Researcher: The target is CobC1 from Clostridiaceae, possibly one domain of it: MVKLYLVRHGETIWNIERKMQGGMKDSPLTKKGIEQANLLKNRMENINFDIIYSSPLERAVKTSRIVAAQRNIPIIKDDRLMEIDIGEWGGLTKEQARERNPEQLNNFWTNPKIYVPDTGESFAQVKTRVVSLIKEIISKYEGKSILIVTHTVILRIMMAYFENRPLDELWEGSYIHQASLSEVEIENGCYNILLYGDTSHLGEIKSVNTI

The starting design is a 94-residue minibinder: MSELQKKIVKLFRFFAKGDFSDFADRVEFRLEAIIDLVKNPKKLSKEERKKVLRRLKSVRLQVAEFEKLAKEGKEFLKEIIKKLDEYIKIIKKL

Here is the predicted structure of the unmutated complex.
Amino acid sequence: MVKLYLVRHGETIWNIERKMQGGMKDSPLTKKGIEQANLLKNRMENINFDIIYSSPLERAVKTSRIVAAQRNIPIIKDDRLMEIDIGEWGGLTKEQARERNPEQLNNFWTNPKIYVPDTGESFAQVKTRVVSLIKEIISKYEGKSILIVTHTVILRIMMAYFENRPLDELWEGSYIHQASLSEVEIENGCYNILLYGDTSHLGEIKSVNTI
Amino acid sequence: MSELQKKIVKLFRFFAKGDFSDFADRVEFRLEAIIDLVKNPKKLSKEERKKVLRRLKSVRLQVAEFEKLAKEGKEFLKEIIKKLDEYIKIIKKL
């Protein structure tokens, strides 16, 4: 059996500024993003991880380091965990991206299978690299517990893969919040999802959306 | 664009400036798309009705999750949920 703990990075400056980030652009965690990561750290303090896999993007690496805290757990950066490359949309607001290509922005959110990137990645390309990593982790870490720190589209693809959902249904499911926790047990090709984007550790910080 | 859709865009642009900006963006886009699909429910094929019904329920769930998180606009979000429930009932009867 392999246990996967899946985490979305904490809140970033561009999340607040409504700027699309993707895999080629990065922004730092906000003060709230750091608090979210510390709350996740506290939730996970009694969970023994053998290894951490992180997206190499700084927002994920910073979240990984906060959660690891003073533990002596190796952190492996893996490019297959980078967010979807959204090409020239990186740094744009939703409105600016809509002005450039309203049809593909609509496909991105409502019909991922037919989304055609300008200069970035398709969802099928992202799925290929994500599934490659999942298979490698399952084959390499039998009997181990793995923490994975990554991004929205990557987590969506992972959860869809574990639920056997097609790309048409990628966005169907509960919201995966910054610093949320998902938990999957993997044994003999069977996937058991124990947590899906759980935010119980974020309590009052989750509800402080008012100032 | 209908009056409902204009109100949705205005409200979710406000939400997009807050703590849940990418959740707000996703919900807005999915909500606009599904409302367009169900404007003329009798024009949907049997296969389309099944797919639309699944998507309506998914969008309804996400609007309800967002309503619990929102401090402002709760009454309009509840109105949207009520409208989505009405569309779900209509599609089920077809």
């Amino acid at each position: 059996m392999v246990k996967l703990y899946l985490v979305r990075h904490g809140e970033t400056i561009w999340n607040i500024e409504r700027k699309m980030q993707g895999g080629m652009k990065d922004s730092p965690l906000t003060k709230k993003g750091i608090e979210q990561a510390n709350l996740l750290k506290n939730r996970m303090e009694n969970i023994n991880f053998d290894i951490i896999y992180s997206s190499p993007l700084e927002r994920a690496v910073k979240t990984s380091r906060i959660v690891a805290a003073q533990r002596n757990i190796p952190i492996i950066k893996d490019d297959r965990l980078m967010e979807i490359d959204i090409g020239e949309w990186g740094g744009l607001t939703k409105e600016q991206a809509r002005e450039r290509n309203p049809e593909q922005l609509n496909n991105f959110w409502t019909n991922p299978k037919i989304y055609v990137p300008d200069t970035g990645e398709s969802f099928a390309q992202v799925k290929t690299r994500v599934v490659s990593l999942i298979k490698e982790i399952i084959s390499k870490y039998e009997g181990k517990s793995i923490l994975i720190v990554t991004h929205t589209v990557i987590l969506r693809i992972m959860m869809a893969y574990f639920e056997n959902r097609p790309l048409d249904e990628l966005w169907e499911g509960s919201y995966i919040h910054q610093a949320s926790l998902s938990e999957v047990e993997i044994e003999n090709g069977c996937y058991n999802i124990l947590l899906y984007g759980d935010t119980s550790h974020l309590g009052e910080i989750k509800s402080v959306n008012t100032i | 664009m209908s009056e409902l859709q204009k109100k949705i865009v205005k409200l979710f642009r406000f939400f997009a400036k807050g703590d849940f900006s990418d959740f707000a963006d996703r919900v807005e886009f999915r909500l606009e798309a599904i409302i367009d699909l169900v404007k003329n429910p009798k024009k949907l094929s049997k296969e389309e009705r099944k797919k639309v019904l699944r998507r309506l329920k998914s969008v309804r769930l996400q609007v309800a999750e967002f309503e619990k998180l929102a401090k402002e606009g709760k009454e309009f979000l509840k109105e949207i949920i009520k409208k989505l429930d009405e569309y779900i009932k209509i599609i089920k009867k077809l």

Where do they meet?

Modeller: Binder helix 2 lies across target K94, R98, W109, W171 and Y175. Helix 3 follows the target loop from E169 to Y175, while helix 1 and the loop after it reach target R18 and the C-terminal tail. All structures and binding outcomes here are computed, not measured.

Researcher: Could A16→E/S58→R/E65→F give the binder a tighter hold on the target?

Modeller: No, a looser hold is predicted. Binder A16 originally rests on target R18, S58 rests on target E172, and E65 hydrogen-bonds to target S174 and the Y175 backbone. Phenylalanine cannot make those bonds, but the variant has no reliable pose, and no single change can be blamed.

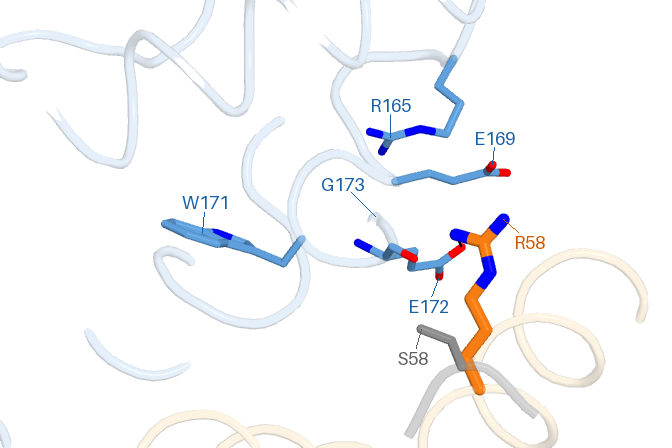
S58→R near target E169 and E172, with the old side chain gray, the new one orange and target residues blue. These views use one predicted model apiece and draw its polar contacts as dashes; the discussion ignores those that don't recur across predictions.

Researcher: Is the interaction likely to be reinforced by D25→P?

Modeller: No, likely undermined. Binder D25 forms a salt bridge with target K94. The variant's placement is uncertain, but proline removes the charge and, lacking a backbone amide hydrogen, may distort helix 2.

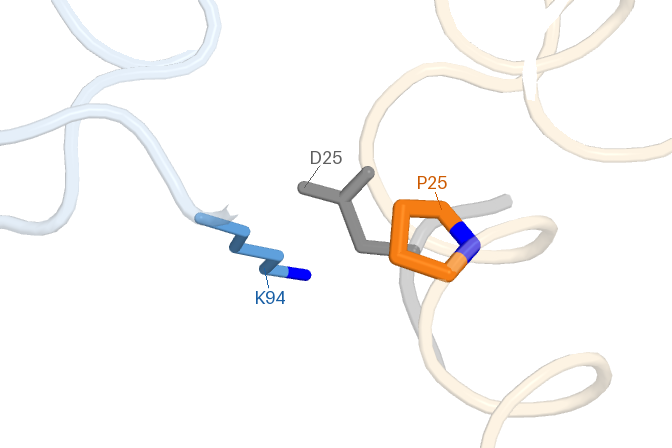
D25→P beside target K94.

Researcher: Will the target be bound less tightly after R13→F/D19→A/R54→F?

Modeller: Yes, less tightly, by prediction. The changes remove like-charge pairings of binder R13 with target R98 and binder D19 with target E11. They also remove salt bridges from D19 to target K32 and from R54 to target E169 and E172. Those losses may dominate, though there is no dependable pose to check.

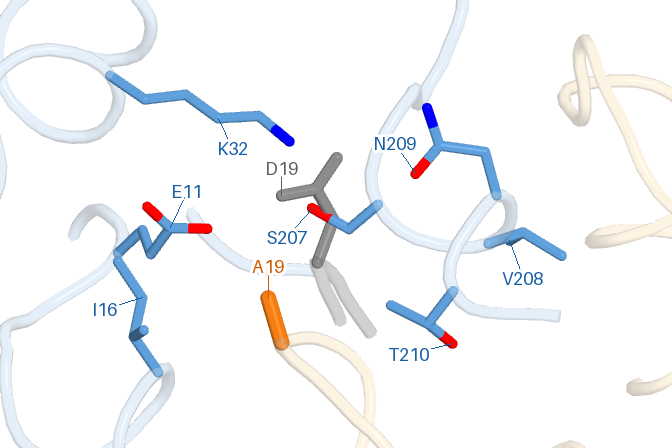
D19→A near target E11, K32 and N209.

Researcher: Does R55→L compromise binding relative to the best design so far, still the start?

Modeller: Yes, it compromises predicted binding. Binder R55, in helix 3, hydrogen-bonds to the backbone of target T110. Leucine's side chain cannot, which may matter, although the new contacts are unresolved.

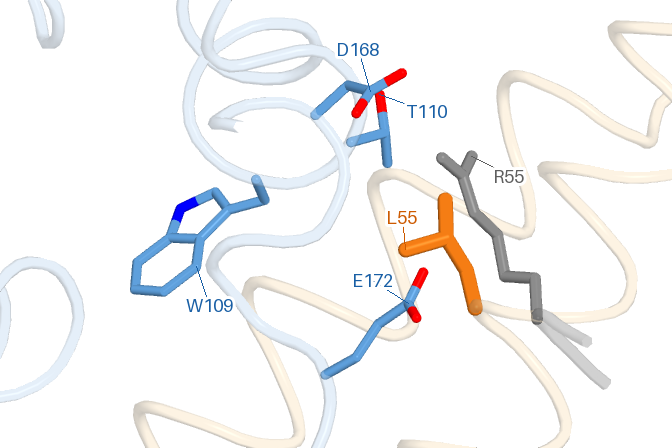
R55→L near target T110, D168 and E172.

Researcher: Could F20→L tighten the hold?

Modeller: No, the modelled hold stays similar. This binder loop residue trades packing against target H177 and K206 for S207 and V208, suggesting the tail accommodates either hydrophobic side chain. The change is not kept.

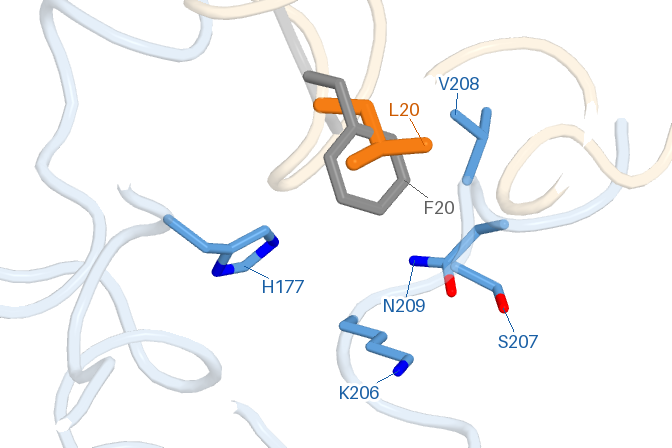
F20→L among target H177, K206, S207 and V208.

Researcher: Is F23→H likely to reinforce the interaction?

Modeller: Yes, likely reinforced, and H23 is carried forward. Either ring lies against target Y175, but now binder D22 packs there too. Binder R26 gains hydrogen bonds to the target backbone at W171 and G173, while binder Q62 loses its bond to G173. The smaller, more polar ring may let helix 2 settle better against this loop.

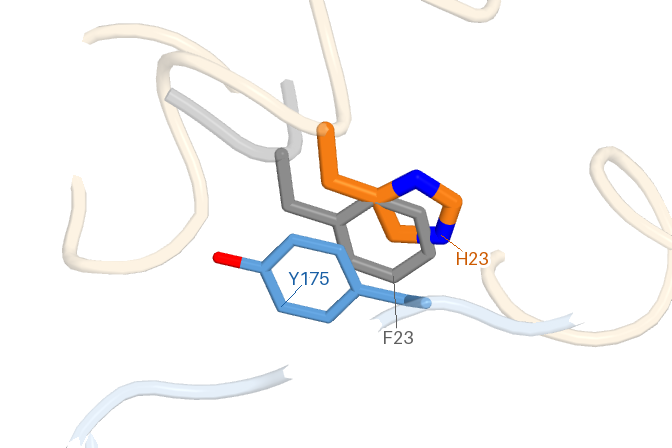
F23→H beside target Y175.

Researcher: Will the target be bound less tightly after E28→A?

Modeller: Yes, weaker binding is expected. In the best design so far, binder E28 forms a salt bridge with target R98, whereas alanine makes no lasting contact. Binder R54 also stops packing against target E172. An acid seems to suit the basic patch facing position 28.

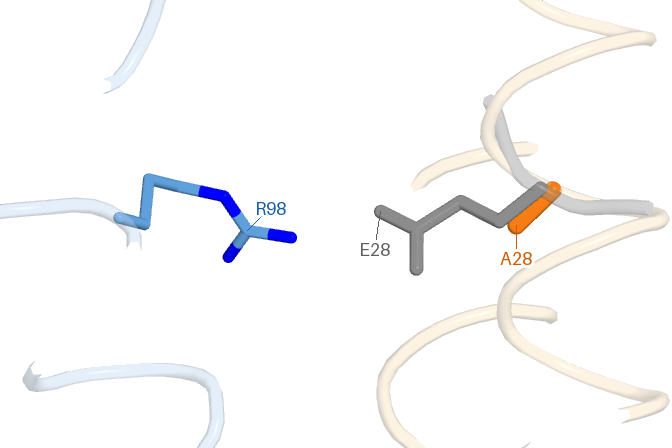
E28→A beside target R98.

Researcher: Does D22→A compromise binding?

Modeller: Yes, computed binding suffers. Binder D22, early in helix 2, forms a salt bridge with target R8 and both hydrogen-bonds to and packs against target Y175. Alanine only grazes target W109, and binder F14 loses contact with target I211. The carboxylate probably anchors this end of the helix.

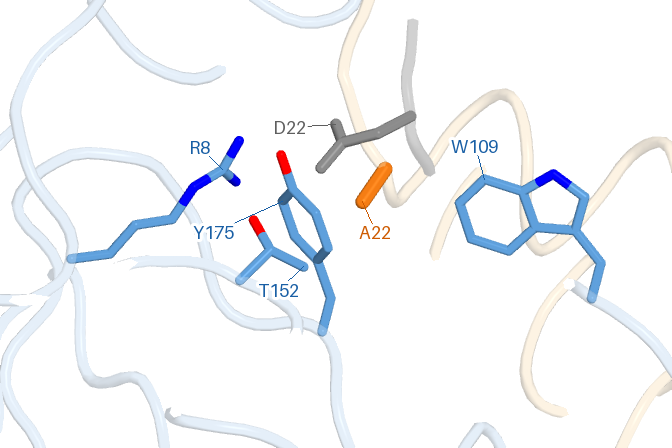
D22→A near target R8, W109 and Y175.

Researcher: Could K17→H/H23→V/L61→N give a tighter hold?

Modeller: No, the predicted hold is far looser, with no trustworthy pose. Beforehand, binder K17 brushes target R18, H23 lies against target Y175, and L61 has no steady target contact. Valine removes the ring, and both valine and asparagine are poorly suited to helices, but these possible causes cannot be separated.

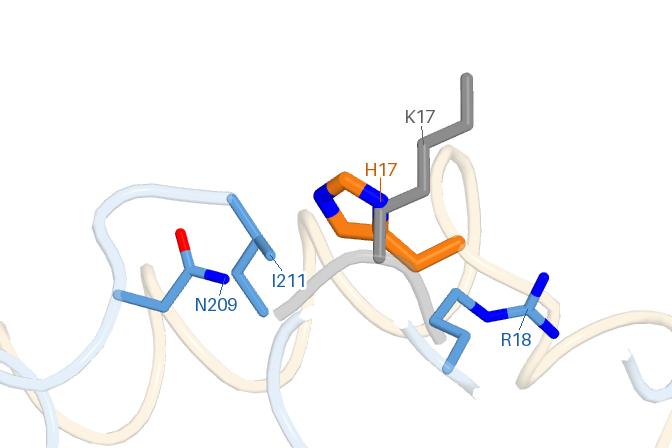
K17→H, laid onto the earlier design's pose, near target R18, N209 and I211.

Researcher: Is the interaction likely to be reinforced by R26→Q/E28→D/E65→H?

Modeller: No, likely undermined, and severely. Binder Q26 replaces a like-charge pairing with target R156 by a hydrogen bond, but loses arginine's bonds to the target backbone at W171 and G173. Binder D28 pairs with target K94 instead of R98, and H65 loses the bond to target S174. Contacts elsewhere are both gained and lost, so the missing loop bonds are only a plausible cause.

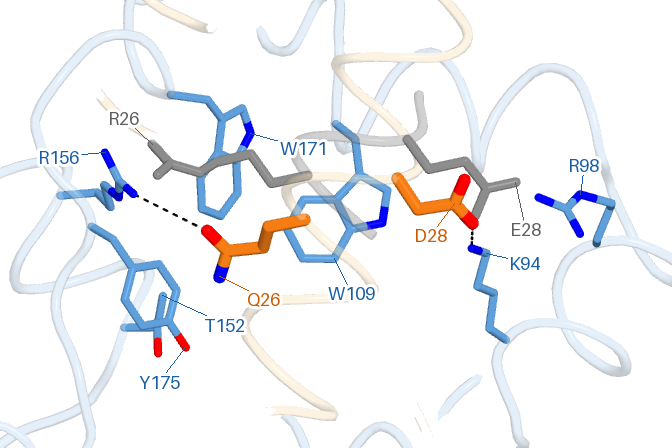
R26→Q/E28→D near target K94, R98, W109, R156 and W171.

Researcher: Will the target be bound less tightly after K71→T?

Modeller: No, about equally tightly in the prediction. Binder K71, in a loop, skims target T210 and I211. Threonine hydrogen-bonds to target N209, and binder R54 gains a salt bridge with target E172. These additions bring no clear benefit, so K71 stays.

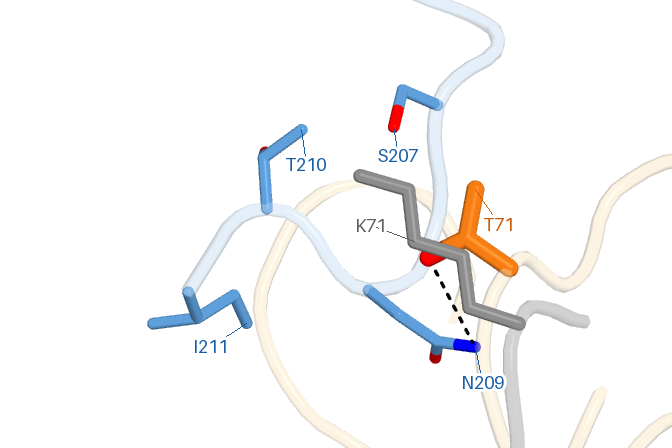
K71→T near target N209, T210 and I211.

Researcher: Does E65→Q compromise binding relative to the best design so far?

Modeller: Yes, it is predicted to. Binder E65 hydrogen-bonds to target S174, while glutamine hardly reaches target Y175. Binder R26 also loses its bonds to the target backbone, although binder R30 and Q62 gain such bonds. Since the two side chains are similar in size, the carboxylate itself seems to matter.

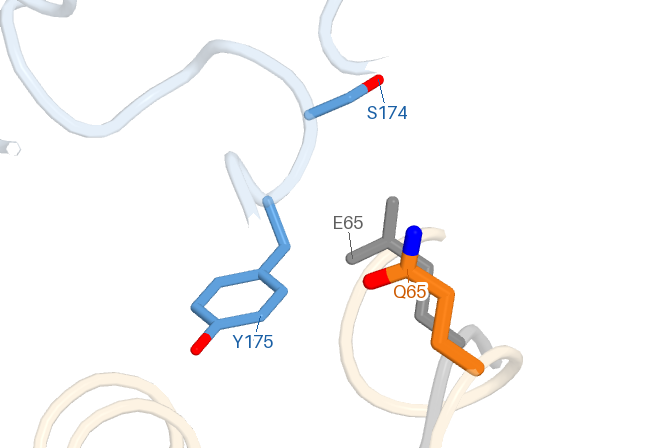
E65→Q beside target S174 and Y175.

Researcher: Could F20→Y/D22→Q/E28→W tighten the hold?

Modeller: No, a far looser hold is expected, and the variant cannot be placed with confidence. Binder F20 had packed against target Y175, H177 and I205, while D22 and E28 paired with target R8 and R98. Losing both acids fits the two alanine results, though tyrosine's share is unknown.

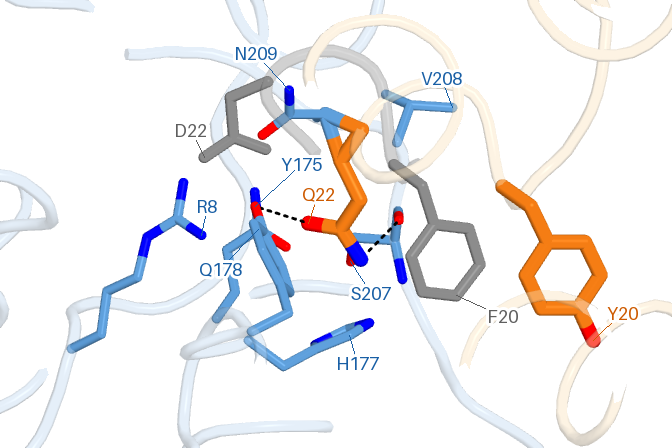
F20→Y/D22→Q near target R8, Y175 and H177.

Researcher: Is A16→E/F20→Y/F29→L likely to reinforce the interaction?

Modeller: No, it is likely much weakened. Before the changes, binder A16 contacts target R18, F20 sits by target H177, and F29 spans target R98, L105, N106 and W109. Leucine may fill that broad patch less well, but no settled pose or single change confirms it.

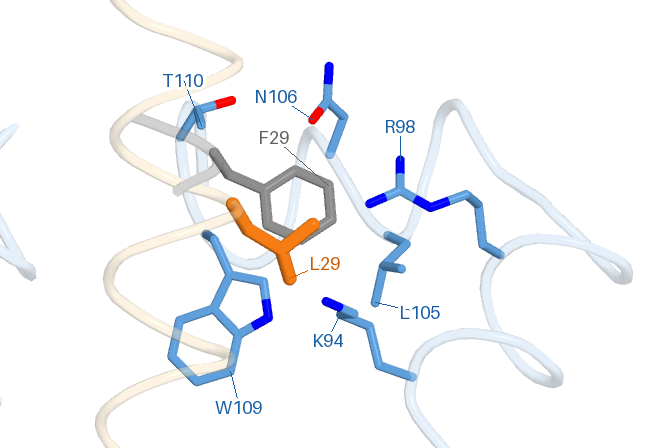
F29→L among target R98, L105, N106 and W109.

Researcher: Will the target be bound less tightly after R30→V/Q62→R/E72→S?

Modeller: Yes, far less tightly, as modelled. Binder R30 had rested on target W171 and E172, Q62 had bonded to the target's W171 backbone, and E72 had touched target I211. Shortening two side chains and lengthening another may spoil that fit, but the new arrangement is too uncertain to tell.

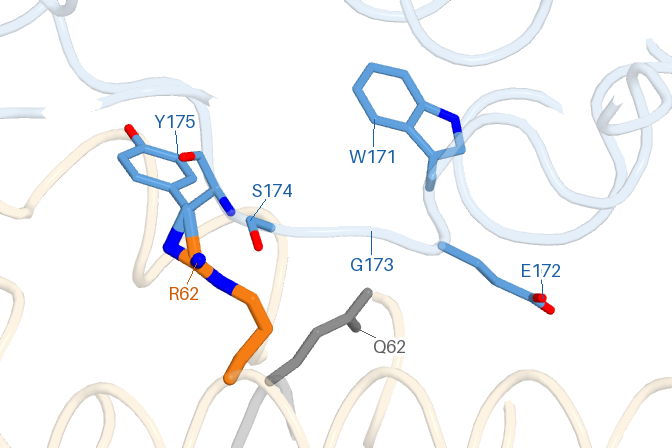
Q62→R beside the target loop from W171 to Y175.

Researcher: Does F14→I compromise binding?

Modeller: No, predicted binding roughly matches the best design so far. In helix 1, isoleucine keeps little of phenylalanine's contact with target I211, but binder F66 and L69 gain packing against target V208, perhaps compensating. F14 stays.

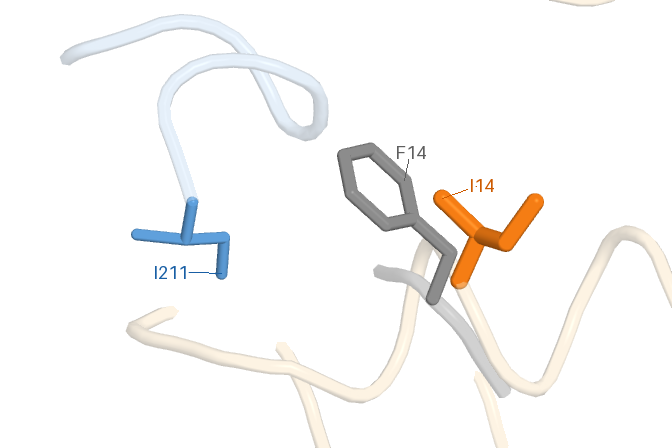
F14→I beside target I211.

Researcher: Could E32→L give the binder a tighter hold?

Modeller: Yes, a tighter hold is predicted, and L32 is kept alongside H23. Neither side chain contacts the target steadily in this comparison, so contacts don't explain the gain. Leucine favors helices and might stabilize helix 2.

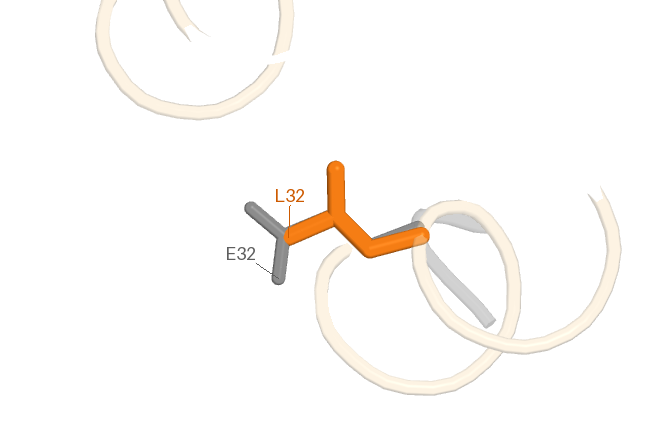
E32→L, with no target residue close enough to be drawn.

Researcher: Is the interaction likely to be reinforced by F20→N/R26→F/R55→T?

Modeller: Yes, likely reinforced, and all three are kept. Binder N20 exchanges packing against target Y175 and S207 for hydrogen bonds to target H177 and the K206 and S207 backbone. Binder F26 gives up arginine's backbone bonds, but removes the like charge near target R156 and nestles among target W109, W171 and Y175.

Binder T55 simply rests on target T110, where arginine had bonded to the backbone of target T110 and D168 and paired with E172. An aromatic ring plausibly suits the aromatic cluster, but the pose shifts and no change can be credited alone.

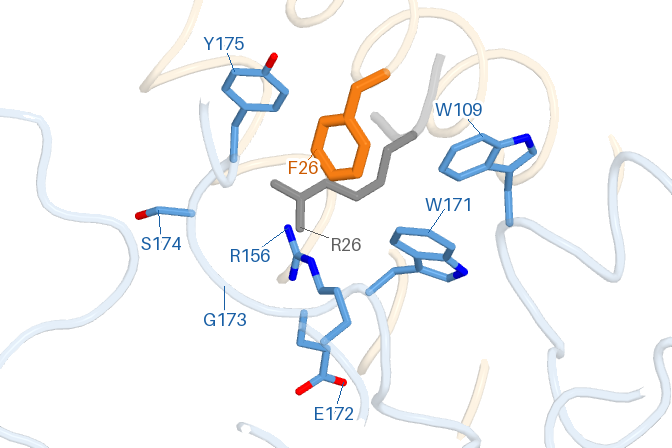
R26→F among target W109, R156, W171 and Y175.

Researcher: Which design is best overall?

Modeller: The one carrying F20→N/F23→H/R26→F/E32→L/R55→T, with a confidently modelled interface and far better predicted binding than the start: MSELQKKIVKLFRFFAKGDNSDHADFVEFRLLAIIDLVKNPKKLSKEERKKVLRTLKSVRLQVAEFEKLAKEGKEFLKEIIKKLDEYIKIIKKL

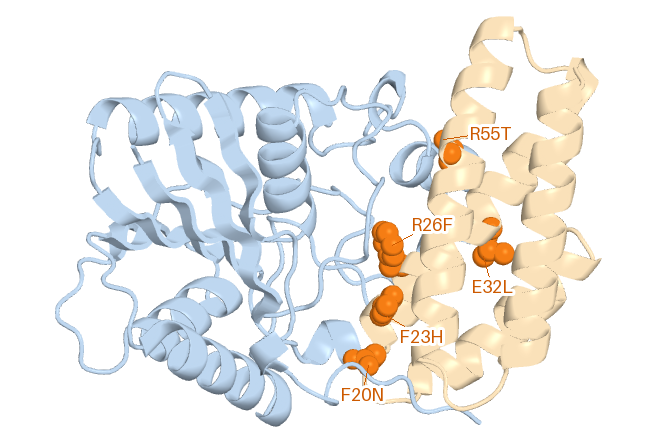
The final complex, with the target pale blue, the binder pale orange and side chains that differ from the start as orange spheres.

Researcher: What does this target want from a binder?

Modeller: The predictions favor an aromatic center on helix 2: H23 against target Y175, F26 among target W109, W171 and Y175, and F29 against target L105 and W109. Around it they favor acids, with D22 at target R8, D25 and E28 at the target's basic patch of R18, K94 and R98, and E65 at target S174. Leucine is preferred to glutamate at binder position 32, which touches target R98 in the final complex. Binder R54 pairs with target E169 and E172, while N20, F26 and T55 are supported only as a set.

Binder positions 14, 20 and 71 appear to tolerate some substitution. The predictions argue against removing the acids at 22, 28 or 65, putting proline at 25, or using leucine at 55.